Interviewer: The target is a LytTR family transcriptional regulator from Siminovitchia.

Target sequence: MVKGVDAVKVNVNIDPNIKEDEIIISIKEMNTKVEKILSIITEEGANGVIPLQREERVYLVNPQEISHVFSEDNKCFAFRDKEKYRYKDTLKQFAERFRHNFMRISKYCVANISWMEYFEATFGGSLVVVFKNGEKEIVSRKYAKELKKALLKE

Starting binder sequence: GPLLRTLKAEPGRADGRPVRIFTAHVVDRRGRRHRETEVVDADDSQPLRFAKLLDFMDRILARIAAQ

Designer: Every structure and outcome here comes from a computer prediction, not a laboratory measurement.

Interviewer: The first trial is L53K, in the binder's helix. What happens?

Designer: Predicted binding is weaker. Lysine touches the target's Phe119 just as leucine does, but a charged side chain is probably a poorer neighbor for that nonpolar ring. Leu53 stays.

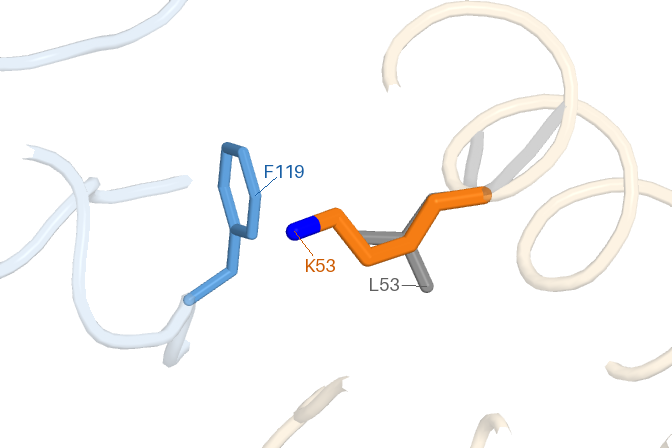
L53K is shown with the old side chain in gray, the new one in orange and the target's Phe119 in blue. Each close-up shows one of several predicted models, with close polar atoms joined by dashes; the text goes by what most predictions agree on, which may be fewer bonds.

Interviewer: What about R49Y, in the same helix?

Designer: It is predicted to be harmless, with no real gain. Neither arginine nor tyrosine keeps in contact with the target, and the parent sequence is unchanged.

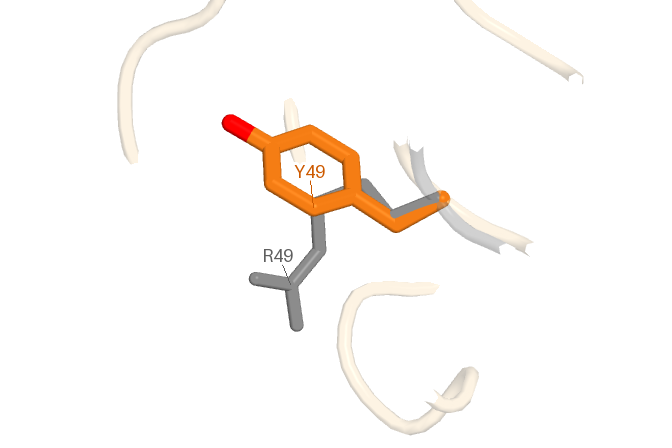
R49Y is shown, with no target residue near enough to draw.

Interviewer: And K8F, in the binder's first strand?

Designer: The predicted effect is positive, so it joins the parent sequence. Both side chains lie against the target's Tyr118, which may prefer another aromatic ring to a flexible, charged lysine. Along the strand, the binder's Thr6 now touches Tyr118 too, while its Leu4 meets the target's Glu120 and forms a backbone hydrogen bond with Ala121.

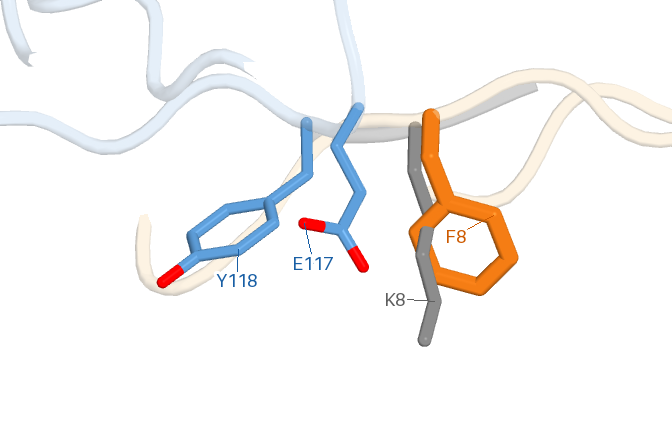
K8F is shown beside the target's Glu117 and Tyr118.

Interviewer: Back in the helix, how does L53V fare?

Designer: Predicted binding is much stronger, and Val53 is carried forward. Valine keeps leucine's contact with the target's Phe119, and is smaller but still nonpolar. The binder's strand also rearranges: Pro2 reaches the target's Glu120, and Leu3 gains contact with the target's Thr122 and a backbone bond to Ala121. The binder's Leu4 and Thr6 leave Glu120 and Tyr118, and its Leu7 loses a backbone bond to Phe119. A smaller side chain may let the strand settle into a better alignment.

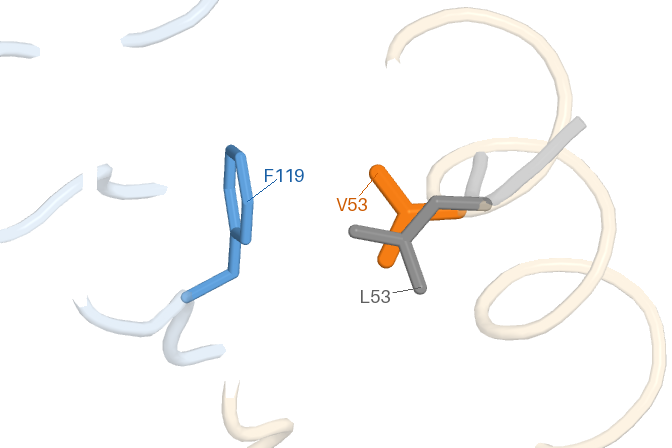
L53V is shown next to the target's Phe119.

Interviewer: What does Q46Y do, at the start of the helix?

Designer: The design is far less likely to bind, by the model. Gln46 rests against the target's Ile113, whereas the tyrosine variant cannot be placed reliably. The ring may be too bulky here.

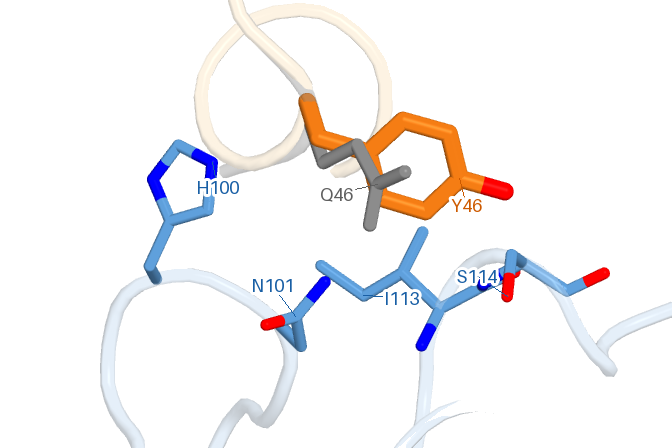
Q46Y is laid onto the earlier design's pose, near the target's His100, Asn101, Ile113 and Ser114.

Interviewer: And P2Y, in the loop before the strand?

Designer: It is predicted to be very harmful. Proline touches the target's Glu120, but tyrosine finds no lasting partner. The binder's Leu3 also lets go of the target's Ala121 and Thr122, and the binder's Arg5 leaves Tyr118. Proline's rigidity may help hold this end of the strand down.

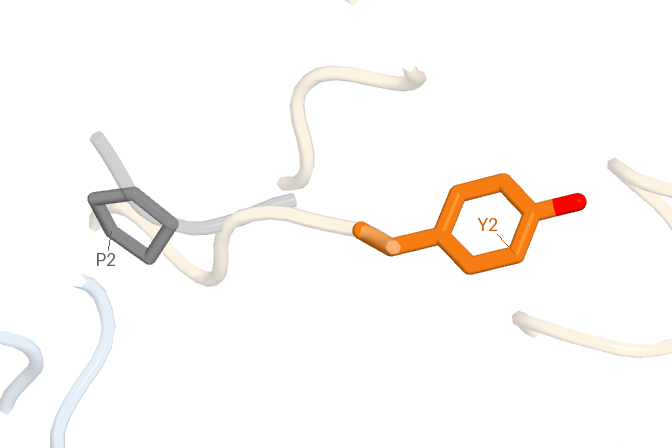
P2Y is shown with the old binder laid onto the new pose and no target residue near enough to draw.

Interviewer: How does the helix replacement F50W turn out?

Designer: The predicted effect is strongly negative. Phe50 sits among the target's Met103, Ile105, Ile113, Met116, Phe119 and Leu147, and with tryptophan no dependable complex emerges. That hydrophobic pocket probably fits phenylalanine too closely to accept a larger ring system.

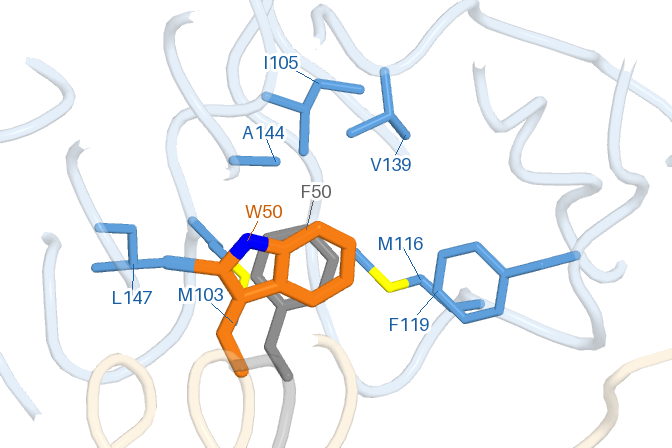
F50W is shown among target residues including Met103, Ile105, Met116, Phe119 and Leu147.

Interviewer: What about its neighbor, with R49L?

Designer: Predicted binding is much weaker. Arg49 has no stable contact with the target, yet leucine leaves the binder's placement uncertain. The contacts don't explain this, especially as tyrosine is tolerated in the starting sequence.

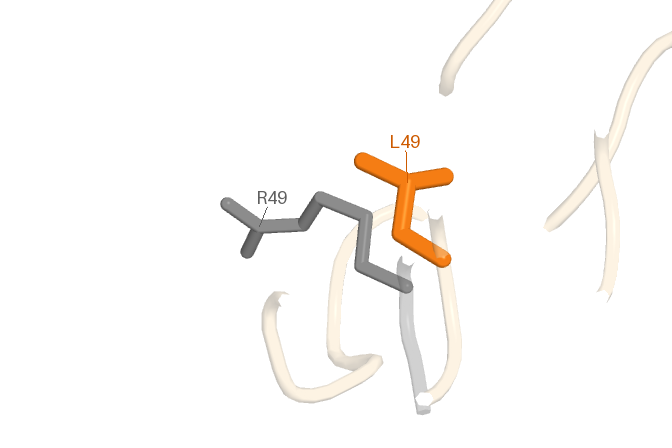
R49L is shown, with no target residue within drawing range.

Interviewer: In the strand, what comes of L3V?

Designer: The model makes this variant far less likely to bind. Leu3 lies against the target's Thr122 and Phe123 and bonds to the backbone of Ala121, and valine keeps none of this. The binder's Pro2, Leu4 and Arg5 lose contacts as well, while its Leu7 and Phe8 return to their earlier target partners, Phe119 and Tyr118. Leucine's longer reach may be what keeps the strand from slipping back.

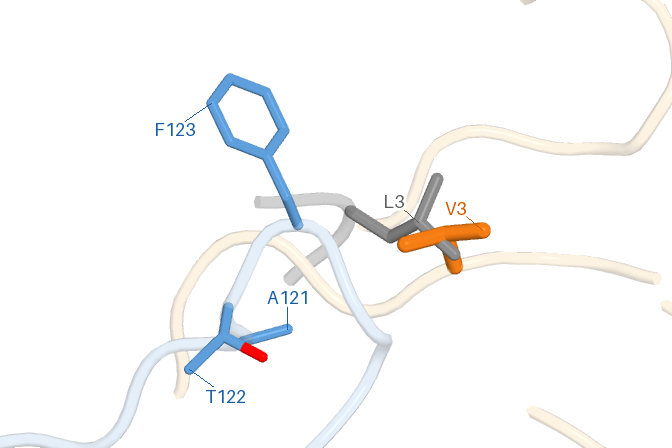
L3V is shown with the target's Ala121, Thr122 and Phe123.

Interviewer: And D58K, further along the helix?

Designer: That has a large negative predicted effect. In the parent sequence, Asp58 forms salt bridges with the target's Arg141 and Lys148, while the variant has no convincing binding position. Reversing the charge probably turns attraction into repulsion.

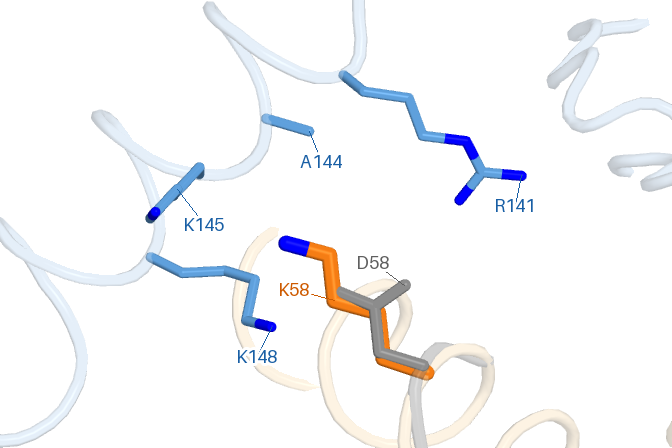
D58K is laid onto the earlier design's pose, beside the target's Arg141, Ala144, Lys145 and Lys148.

Interviewer: What happens with S45T, in the loop before the helix?

Designer: Predicted binding is far weaker. Ser45 makes no persistent target contact, but with threonine the model cannot settle on a complex. The contacts offer no explanation.

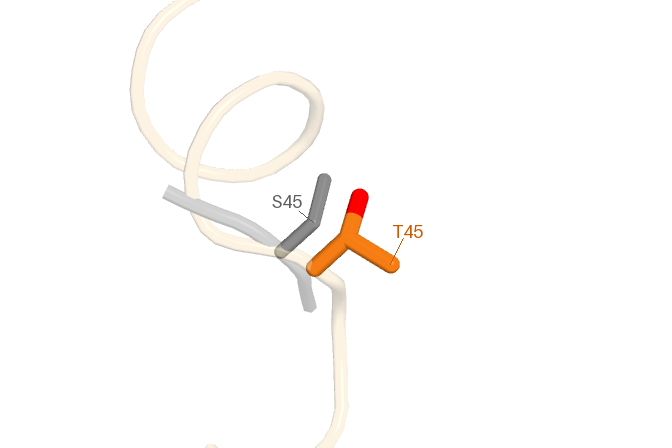
S45T is laid onto the earlier design's pose, with no target residue near enough to draw.

Interviewer: How about A51M, within the helix?

Designer: This replacement is predicted to be very harmful. Ala51 nestles against the target's Leu147, Leu151 and Leu152, and the methionine variant has no reliable fit. The patch is hydrophobic, but seems to lack room for a long side chain.

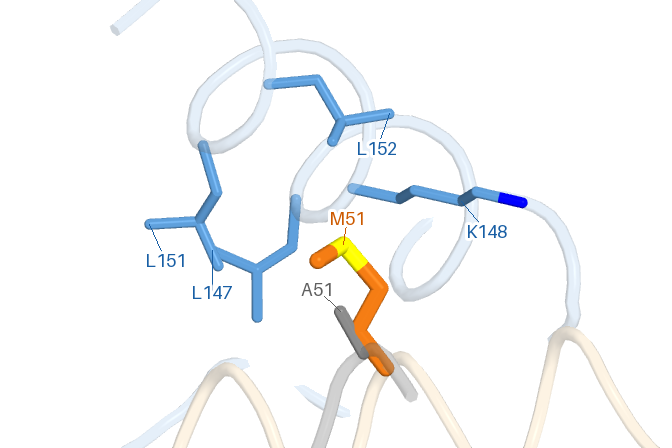
A51M is shown with the target's Leu147, Lys148, Leu151 and Leu152.

Interviewer: And D55E, one helical turn on?

Designer: By the model, binding becomes much less likely. Asp55 forms a salt bridge with the target's Lys148 and touches Leu152. Glutamate keeps the charge, yet the binder's position becomes uncertain. Its extra length may matter in this sequence, though the contacts don't show how.

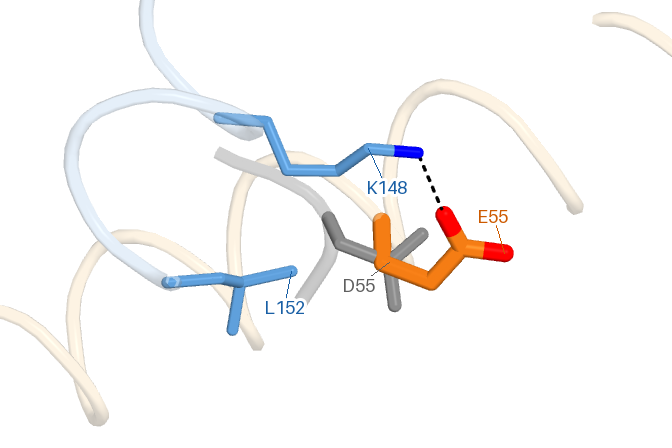
D55E is shown beside the target's Lys148 and Leu152.

Interviewer: The parent sequence still carries K8F+L53V. What does T6V do in the strand?

Designer: It is predicted to be helpful, and it is kept. Threonine and valine make the same backbone hydrogen bond to the target's Phe119. Elsewhere, the binder's Gln46 gains hydrogen bonds to the target's Asn101 and Ser114, while the binder's Leu48 leaves Leu151. Valine retains the branched shape that suits a strand while trading a hydroxyl for a methyl, but how that produces these distant changes is unclear.

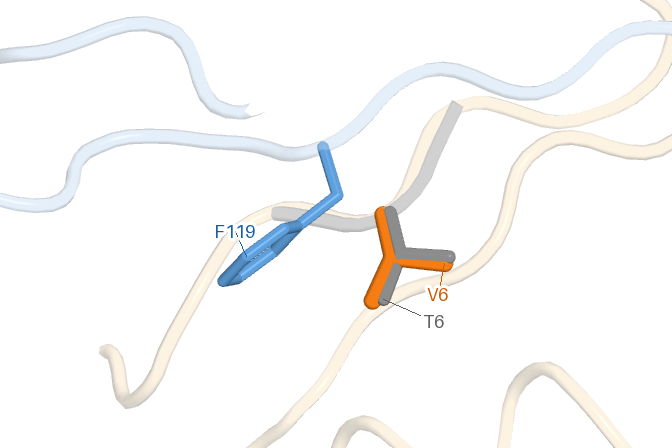
T6V is shown next to the target's Phe119.

Interviewer: How does L54Y fare in the helix?

Designer: The predicted effect is strongly negative. Leu54 touches the target's Ala144 and Lys148, and tyrosine adds Leu127 and Lys145. The binder's Phe50 and Lys52 gain contacts too, but its Gln46 loses the bonds to Asn101 and Ser114. The larger ring may shift the helix, so touching more of the target need not mean fitting it better.

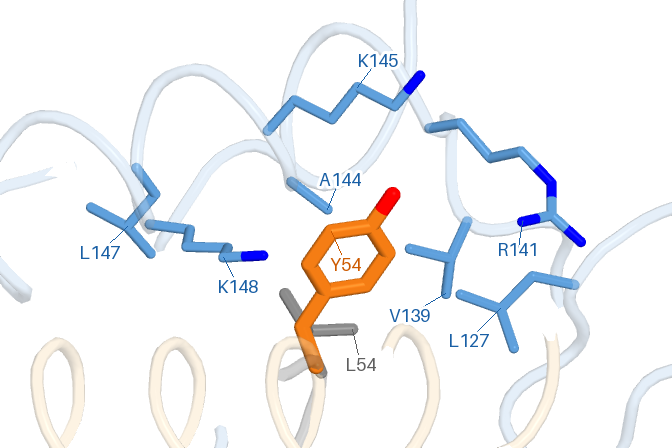
L54Y is shown among target residues including Leu127, Ala144, Lys145 and Lys148.

Interviewer: What about Q46L, at the start of the helix?

Designer: Predicted binding is about the same, so Gln46 stays. Leucine still touches the target's Asn101 and Ile113 without glutamine's hydrogen bonds, and the binder's Leu48 regains the target's Leu151. Those bonds therefore look dispensable. Given the tyrosine trial, size may matter more than polarity here, although the parent sequences differ.

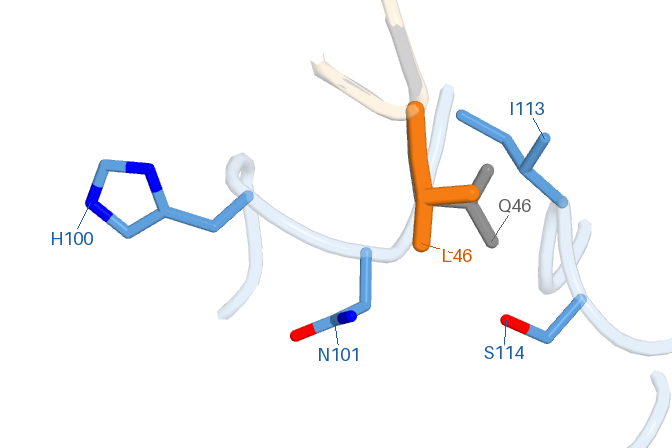
Q46L is shown with the target's His100, Asn101, Ile113 and Ser114.

Interviewer: And D55E, now with Val6 in the parent sequence?

Designer: This time it is predicted to be harmless, though it brings no gain and is not kept. Glutamate preserves the salt bridge to the target's Lys148 and the contact with Leu152, while the binder's Gln46 loses its bond to Asn101. Only T6V separates the two D55E trials, which suggests that Val6 makes the modelled interface more tolerant of this replacement.

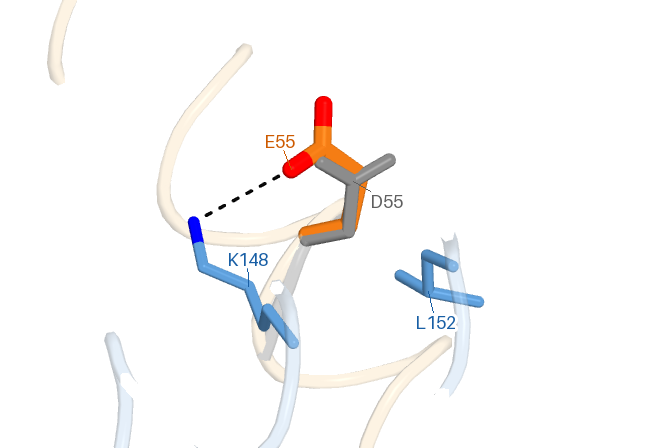
D55E is shown near the target's Lys148 and Leu152.

Interviewer: Which design is best overall?

Designer: The one carrying T6V+K8F+L53V, whose predicted binding is much stronger than the starting binder's.

Final sequence: GPLLRVLFAEPGRADGRPVRIFTAHVVDRRGRRHRETEVVDADDSQPLRFAKVLDFMDRILARIAAQ

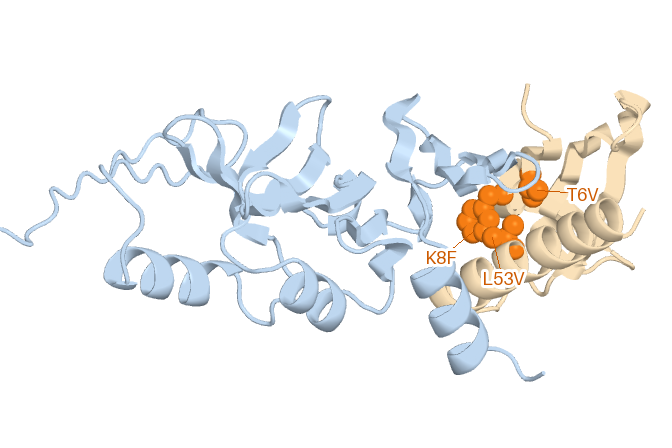
The final complex is shown with the target in pale blue, the binder in pale orange and the side chains that differ from the start as orange spheres.

Interviewer: So what does this target want from a binder?

Designer: The predictions favor a strand whose backbone pairs with the target's, from Glu117 to Ala121. On the binder, that goes with rigid Pro2, the reach of Leu3, nonpolar Val6 and aromatic Phe8, which ends up against the target's Ile113, Met116 and Phe119.

In the binder's helix, they favor Phe50 in the hydrophobic pocket, tiny Ala51, compact Val53 and leucine at 54. Acidic side chains at 55 and 58 pair with the target's Lys148, and binder position 46 accepts glutamine or leucine.

They disfavor aromatic bulk at binder positions 2, 46 and 54, larger side chains at 50 and 51, a shorter one at 3, and positive charge at 53 or 58. They also favor keeping the binder's Ser45 and Arg49, where a replacement can be costly even without a direct target contact.